# Fitting a nanobody to a Eubacteriales protein

This site poses a problem of mixed chemistry: aromatic and aliphatic side chains, which tend to shed water, lie beside charged groups that are costly to bury. It belongs to a large polyvalent protein associated domain-containing protein from Eubacteriales.

Target sequence, possibly a single domain: MSDIEEILAALTPKWFDRATVYTGSEGEFRYRFRREKETVSAAVYTRLCYEKAEDVEEREFPRDEQGVESLRQWVAERYQSFLSSNKG

Starting nanobody: QVQLQESGGGLVQAGGSLRLSCAASAAIDDIAYVGWYRQAPGKERAAAAAANDDGGQYAADSVKGRFTISRDNAKNTVYLQMNSLKPEDTAVYYCAAVSFSDTLRVYWGQGTQVTVSS

Here is the predicted structure of the unmutated complex.
Amino acid sequence: MSDIEEILAALTPKWFDRATVYTGSEGEFRYRFRREKETVSAAVYTRLCYEKAEDVEEREFPRDEQGVESLRQWVAERYQSFLSSNKG
Amino acid sequence: QVQLQESGGGLVQAGGSLRLSCAASAAIDDIAYVGWYRQAPGKERAAAAAANDDGGQYAADSVKGRFTISRDNAKNTVYLQMNSLKPEDTAVYYCAAVSFSDTLRVYWGQGTQVTVSS
């Protein structure tokens, strides 16, 4: 059973104040967020750690309500693409 | 390990009200989100209502205006007030909480049955 929808629903601009880097996974689908002053970087990948993975997709989002909503949608779309490609 | 336990379900007639409770076995200081989910017979579990720790709230269109989330911090308990209940609200209701520690984590309750008769 996937928890990714609940994880994404919890993300808000204020929530990103808790730490600089956040990581998690859903099976082989892995994600990492890095907080900046005005933005959040989001990365998705499937193998190895973030620093060594060769399939990293990464995007930067504004750290406001609209930016975090775009981040949620982007990660959800990447997860669905991962499921469809059977790259698990 | 913190566990969540739902209570307050039962049988109620259409138009009635119920209040569900979700109690944590220990204080969870880092809860960023609490959600109530429901699974009707033959359907997948879906979000009904949720609240973030910054005051943001969500309600599915089918329950908007009828379901309200509240908290009692002294009791480490979250409530779902359900008013104007309809037979289509019949489902098992689950609470979920998202917290931060060294990684993101979701806690789930075991579920409580709500049955709304016509």

All structures and outcomes are model predictions, and experiments might show something different. Numbering is sequential along each chain, not by antibody convention. Residues are the binder's unless marked as the target's. Each mutant is made from, and compared with, the best design so far, called the template.

## The loops around target Trp15

Asn52 in CDR2 touches target Thr12, and Leu104 in CDR3 rests against target Ile7, Trp15 and Tyr31. Judge the N52Y, L104Y mutant: does predicted binding drop?

Result: Yes, it drops, and no reliable pose emerges. Tyrosine may be too bulky at 104, though either mutation could be responsible.

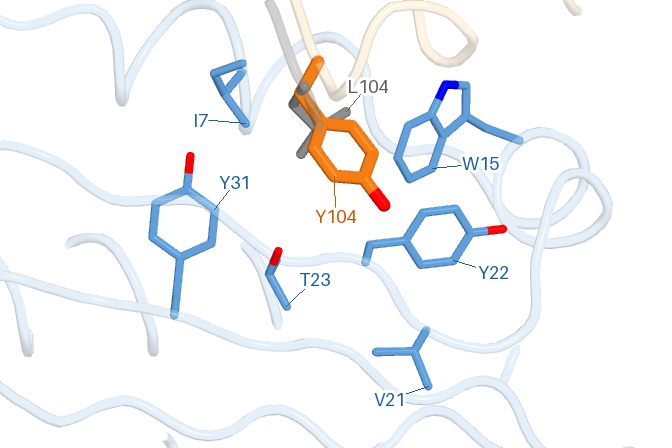
L104Y overlaid on the template's pose, with the old side chain gray, the new one orange, and target Ile7, Trp15 and Tyr31 blue. Throughout, dashed lines are the polar contacts of just the one model drawn; the discussion ignores those that don't recur across predictions.

In CDR3, Phe100 lies against target Trp15 and Tyr22, while Ser101 has no lasting contact. Is the F100L, S101T mutant predicted to outperform the template?

Result: Yes, and it becomes the template. Leu100 keeps both contacts and adds target Arg18, while Thr101 grazes target Tyr22. The wider contact may explain the gain.

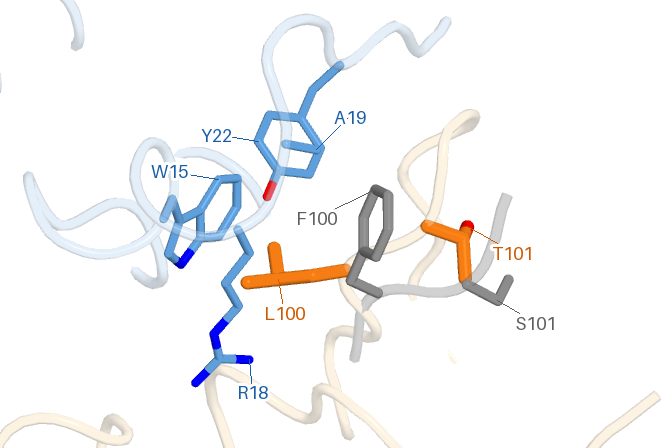
F100L and S101T beside target Trp15, Arg18 and Tyr22.

Ile31 in CDR1 has no steady partner, while Val106 in CDR3 meets target Asp3, Glu6 and Ile7. Do I31S and V106E strengthen predicted binding?

Result: No, it gets far weaker, with no dependable pose. Glutamate facing an acidic helix probably causes repulsion.

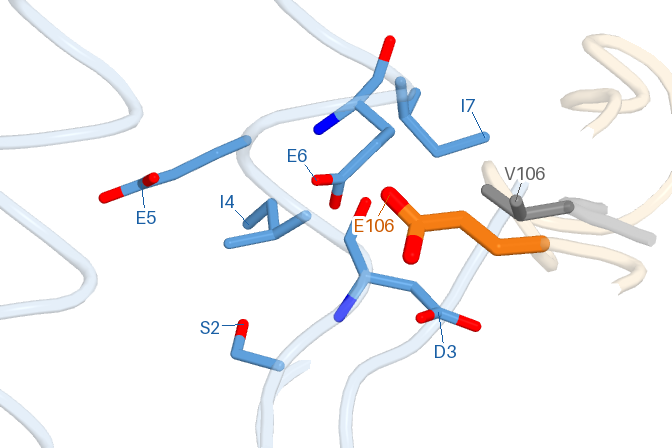
V106E overlaid on the template's pose, near target Asp3, Glu6 and Ile7.

Ala32 in CDR1 touches target Trp15, Leu100 meets target Trp15, Arg18 and Tyr22, and Asp102 hydrogen-bonds through its backbone to target Thr23. Are A32F, L100Y and D102E together a predicted gain or loss?

Result: Seemingly a loss. Phe32 adds target Ala10, Tyr100 leaves target Tyr22 but hydrogen-bonds to target Arg18, and Glu102 keeps the backbone bonds. However, Asp30 loses its salt bridge to target Arg18, perhaps because phenylalanine displaces CDR1.

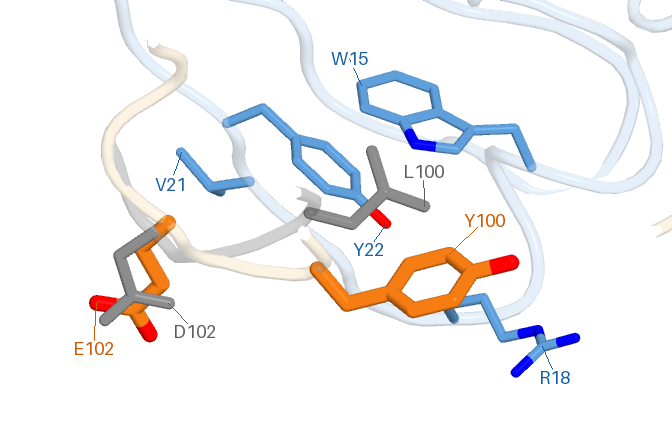
L100Y and D102E with target Trp15, Arg18, Val21 and Tyr22.

## CDR1 and the target helices

Asp30 pairs with target Arg18, Ile31 lacks a partner, and Thr101 grazes target Tyr22. Do D30A, I31Y and T101Y reduce predicted affinity?

Result: Yes, it seems to fall sharply, leaving the pose uncertain. Alanine cannot form the salt bridge, a plausible cause, although the tyrosines may contribute.

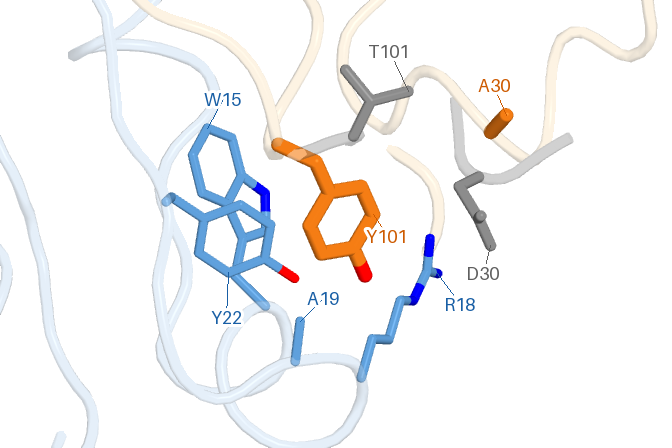
D30A and T101Y overlaid on the template's pose, near target Arg18 and Tyr22.

Tyr33 covers target Ala9 and Ala10, and Thr101 brushes target Tyr22. Judge the Y33D, T101Y mutant: does modelled binding drop?

Result: Yes, steeply, with no trustworthy pose. Aspartate probably suits this nonpolar patch poorly, but T101Y, shared with the previous mutant, is also suspect.

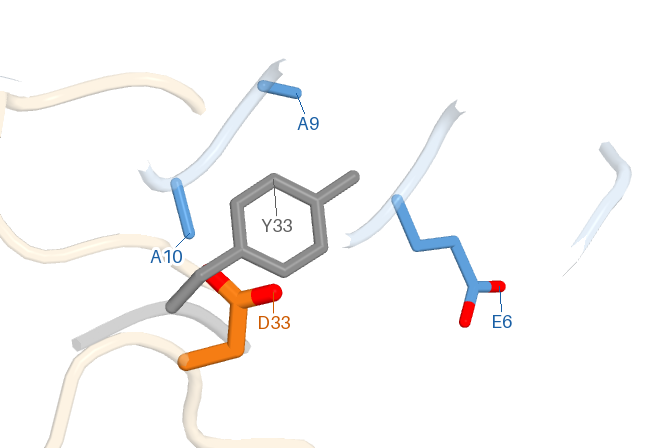
Y33D with target Glu6, Ala9 and Ala10.

## CDR3 along the target strand

Ala32 touches target Trp15. Leu104 now nestles among target Ile7, Trp15, Tyr22, Thr23 and Phe33, pairing backbones with that threonine. Is the A32L, L104Q mutant predicted to outperform the template?

Result: No, it underperforms badly and cannot be placed reliably. Burying a polar amide at 104 is probably costly, and Leu32 may add crowding.

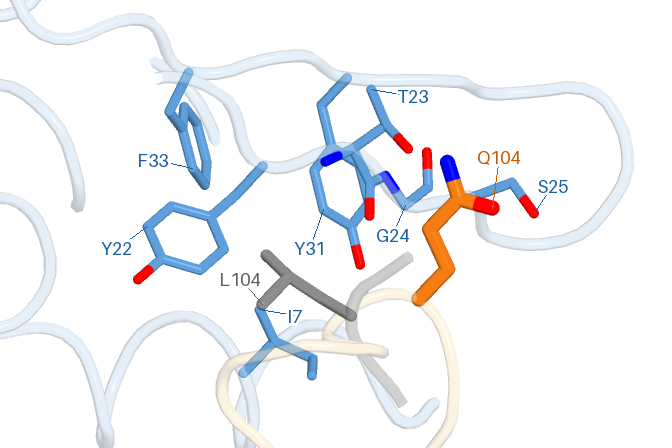
L104Q overlaid on the template's pose, among target Ile7, Tyr22 and Phe33.

Leu100 contacts target Trp15, Arg18 and Tyr22, while Asp102 bonds to the backbone of target Thr23. Do L100I and D102T strengthen computed binding?

Result: No, it gets far weaker, and the pose is unresolved. Both replacements branch next to the backbone, which might distort this stretch of CDR3.

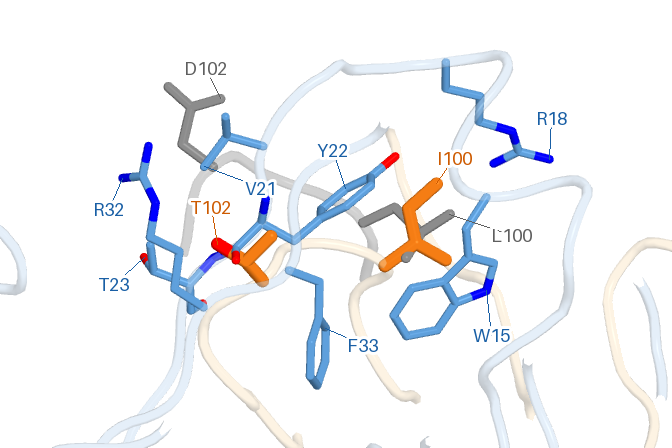
L100I and D102T overlaid on the template's pose, near target Trp15, Arg18, Tyr22 and Thr23.

Thr101 skims target Tyr22, and Leu104 fills the pocket around target Ile7, Trp15 and Phe33. Are T101S and L104I a predicted gain or loss?

Result: Seemingly neither, so the template stays. Ile104 keeps the backbone bond and most packing but leaves target Trp15, while Val106 leaves target Glu6. The pocket apparently tolerates a similar aliphatic group.

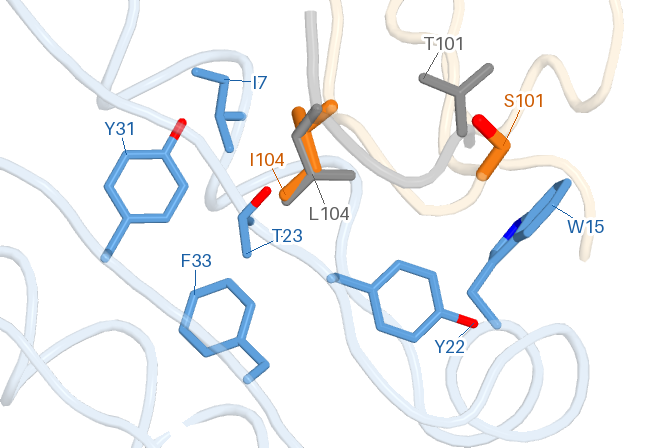
L104I and T101S with target Ile7, Trp15, Tyr22 and Phe33.

## The loops over the helical face

Ala32 touches target Trp15, Val98 in CDR3 meets target Glu6, Ile7 and Ala10, and Leu100 contacts target Trp15, Arg18 and Tyr22. Do A32V, V98R and L100Y reduce predicted affinity?

Result: Yes, it seems to decrease greatly, without a credible pose. Arginine may be too long and polar for position 98, despite nearby acids.

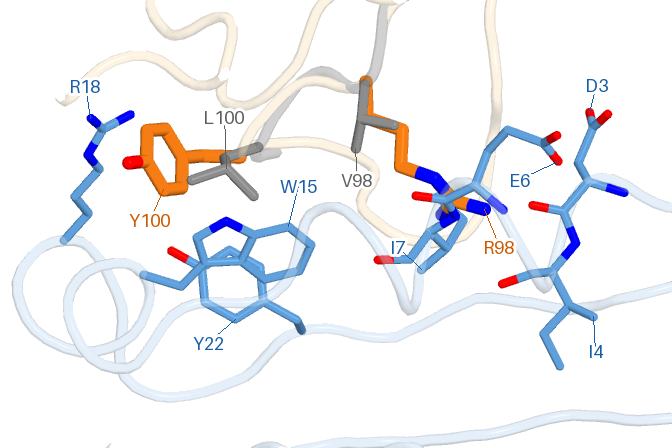
V98R and L100Y overlaid on the template's pose, near target Glu6, Ile7, Trp15 and Arg18.

Ala32 rests on target Trp15, and Asp54 in CDR2 on target Thr12 and Lys14. Judge the A32G, D54W mutant: does predicted binding drop?

Result: Yes, severely, and its placement is uncertain. Glycine removes a packing methyl and tryptophan brings bulk to a polar edge; either could matter.

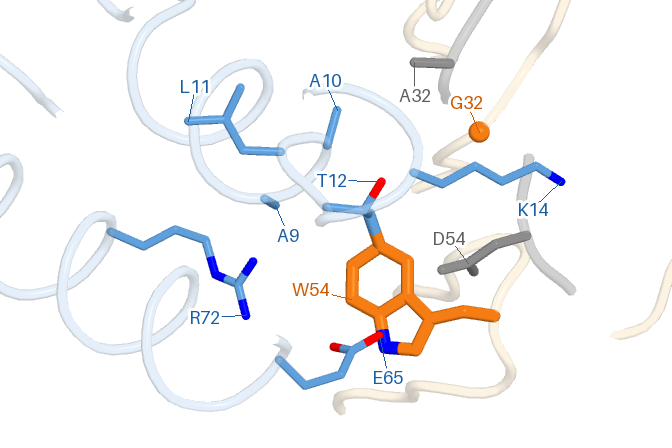
D54W and A32G with target Ala10, Thr12, Lys14 and Glu65.

Asp54 touches target Thr12 and Lys14, while Asp102 hydrogen-bonds to target Thr23. Is the D54E, D102E mutant predicted to outperform the template?

Result: No, it is on par and is not kept. Glu54 adds a hydrogen bond to target Thr12, while Glu102 retains only the backbone pairing. These small shifts may cancel.

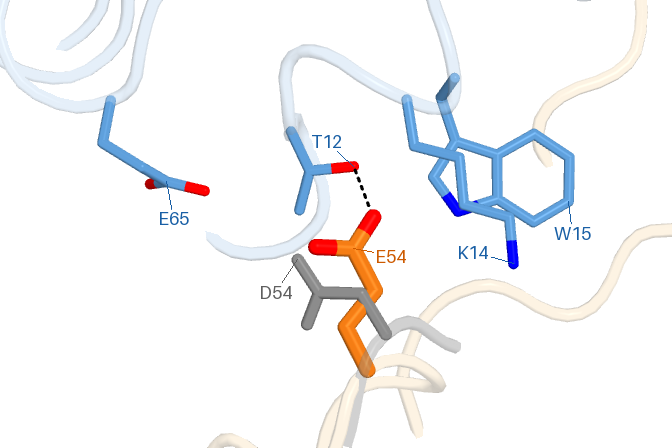
D54E with target Thr12, Lys14 and Glu65.

Asp30 pairs with target Arg18, Tyr33 covers target Ala9 and Ala10, and Leu104 occupies the pocket beside target Ile7. Do D30E, Y33D and L104D strengthen modelled binding?

Result: No, it gets far weaker, with no convincing pose. Carboxylates against nonpolar surfaces probably lose hydration without compensation.

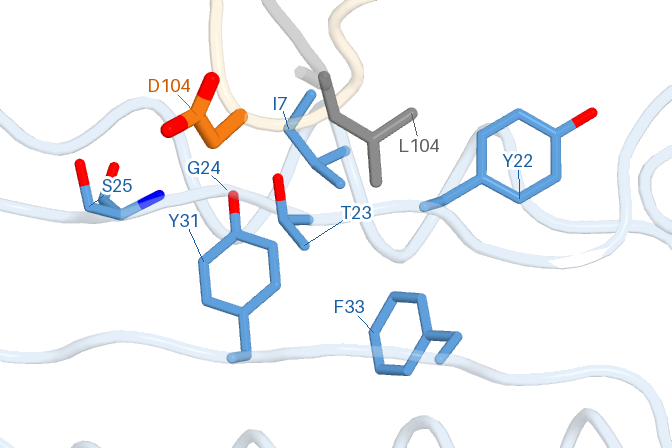
L104D overlaid on the template's pose, among target Ile7, Tyr22 and Phe33.

## CDR3 between helix and strand

Gly56 in CDR2 has no stable contact, Leu100 meets target Trp15, Arg18 and Tyr22, and Thr101 grazes that tyrosine. Are G56S, L100Y and T101S a predicted gain or loss?

Result: Seemingly a gain, and all three enter the template. Tyr100 lies against target Trp15 and Arg18, Ser101 brushes target Trp15 and Tyr22, and Ser56 finds no partner. Asp102 loses a hydrogen bond to target Thr23 but keeps its backbone pairing. These contacts do not explain the improvement.

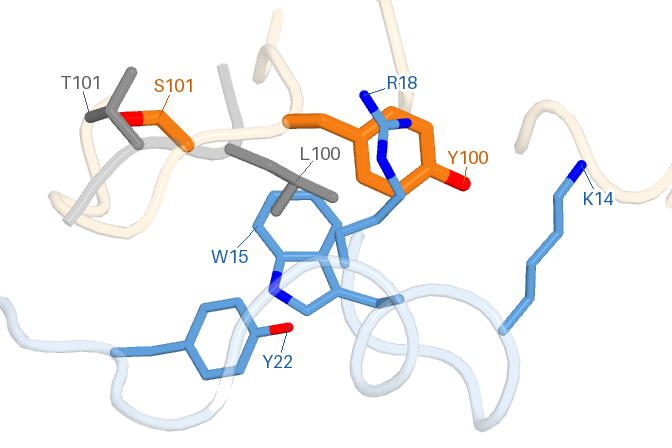
L100Y and T101S with target Trp15, Arg18 and Tyr22.

Ala32 contacts target Trp15, and Asp102 pairs backbones with target Thr23. Do A32F and D102E reduce predicted affinity?

Result: Yes, it seems to decrease. Both contacts persist, but the Asp30 salt bridge disappears again. That loss accompanies both A32F mutants but not the D54E, D102E mutant, which points toward phenylalanine.

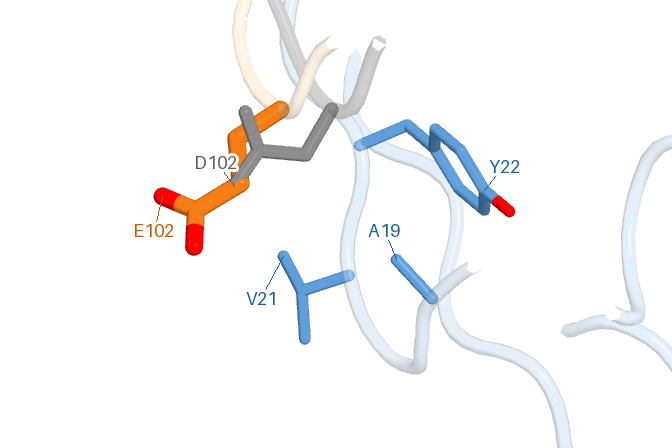
D102E with target Ala19, Val21 and Tyr22.

Thr103 lightly touches target Thr23, and Val106 meets target Asp3, Glu6 and Ile7. Judge the T103H, V106K mutant: does computed binding drop?

Result: Yes, sharply, leaving no reliable pose. Although lysine complements the acids in charge, position 106 may need nonpolar packing more. His103 could also contribute.

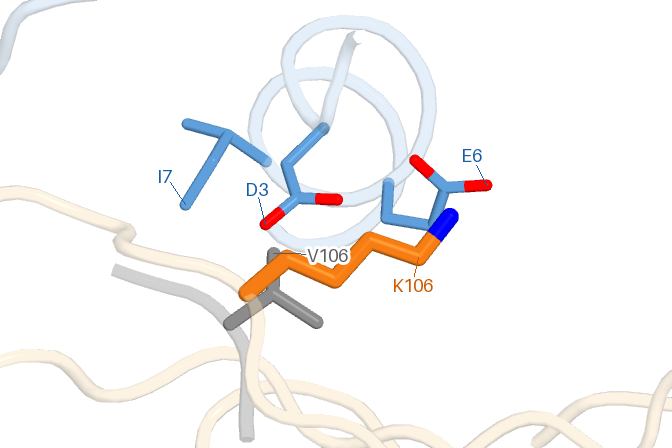
V106K overlaid on the template's pose, near target Asp3, Glu6 and Ile7.

Asp102 bonds to target Thr23, while Val106 sits against target Asp3, Glu6 and Ile7. Is the D102E, V106L mutant predicted to outperform the template?

Result: Yes, and it becomes the template. Leu106 touches target Asp3 and Glu6. New hydrogen bonds link Glu102 to target Thr23, framework Tyr37 to target Glu6, and Asp53 to target Lys14. Some packing is lost, including Val98 against target Ile7. Leucine may reseat the binder, though its effect is not isolated.

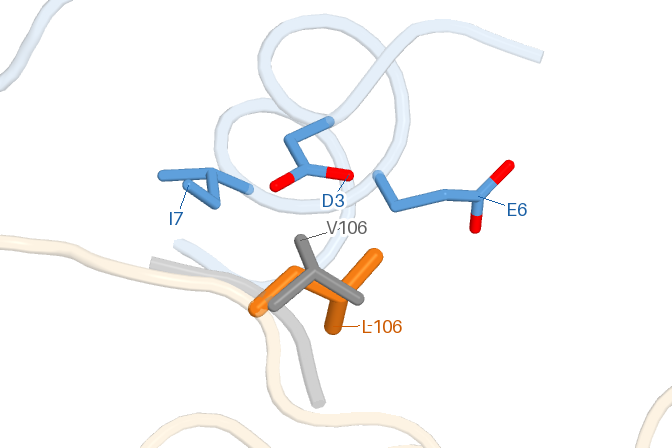
V106L with target Asp3, Glu6 and Ile7.

Tyr100 contacts target Trp15 and Arg18, Glu102 bonds to target Thr23, and Leu106 touches target Asp3 and Glu6. Do Y100D, E102Y and L106R strengthen predicted binding?

Result: No, it gets far weaker, and the pose is doubtful. Replacing two packing side chains with charged ones is the likely cause.

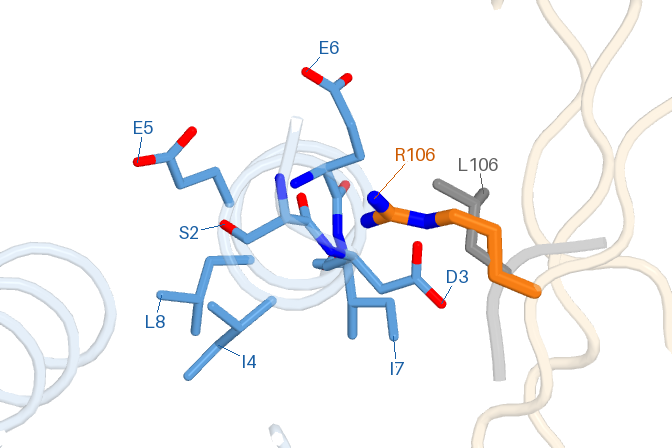
L106R overlaid on the template's pose, near target Asp3, Glu6 and Ile7.

Val98 now rests on target Trp15, and Thr103 skims target Thr23. Are V98I and T103E a predicted gain or loss?

Result: Seemingly a gain, and both are kept. Ile98 reaches target Ile7 as well as Trp15, Glu103 only grazes target Thr23, and Asn52 leaves target Thr12. Isoleucine may fill space better, though Glu103 could share the credit.

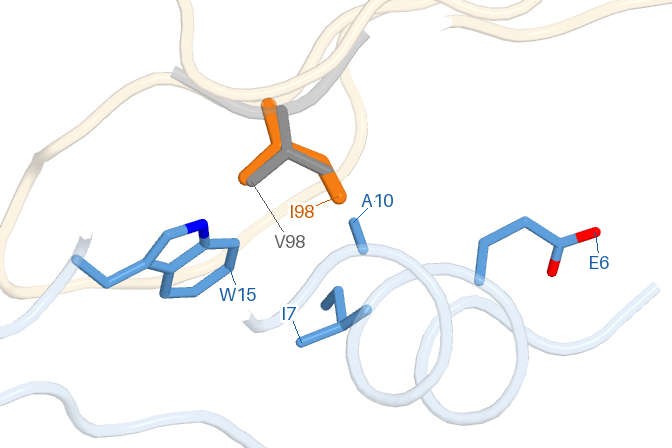
V98I with target Glu6, Ile7, Ala10 and Trp15.

## The whole interface

The best design carries G56S, V98I, F100Y, D102E, T103E and V106L. It is predicted to bind far better than the starting nanobody, with a confidently modelled interface.

Final sequence: QVQLQESGGGLVQAGGSLRLSCAASAAIDDIAYVGWYRQAPGKERAAAAAANDDGSQYAADSVKGRFTISRDNAKNTVYLQMNSLKPEDTAVYYCAAISYSEELRLYWGQGTQVTVSS

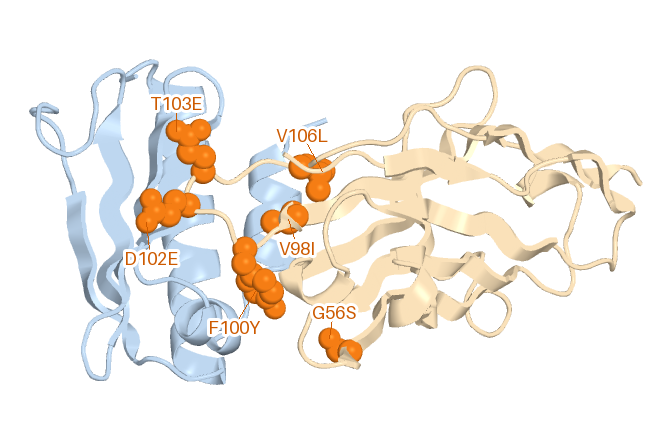
The final complex, with the target pale blue, the binder pale orange, and side chains that differ from the start as orange spheres.

The predictions favor an aliphatic core in CDR3: isoleucine at 98 against target Ile7 and Trp15, leucine or isoleucine in the pocket at 104, and leucine at 106 along the acidic helix. Tyrosine at 100 covers target Trp15 and Arg18, while the backbones of Glu102 and Leu104 pair with target Thr23.

Around that core, they favor Asp30 for its salt bridge to target Arg18, a small alanine at 32, and Tyr33 over target Ala10. Asp53 supplies hydrogen bonds, whereas Asp54 ends up near the like-charged target Glu65, a possible liability.

They disfavor charge of either sign at 106, polar or bulky residues at 104, arginine at 98, aspartate at 33, and replacing Ala32. Because every mutant combines mutations, each preference remains an inference.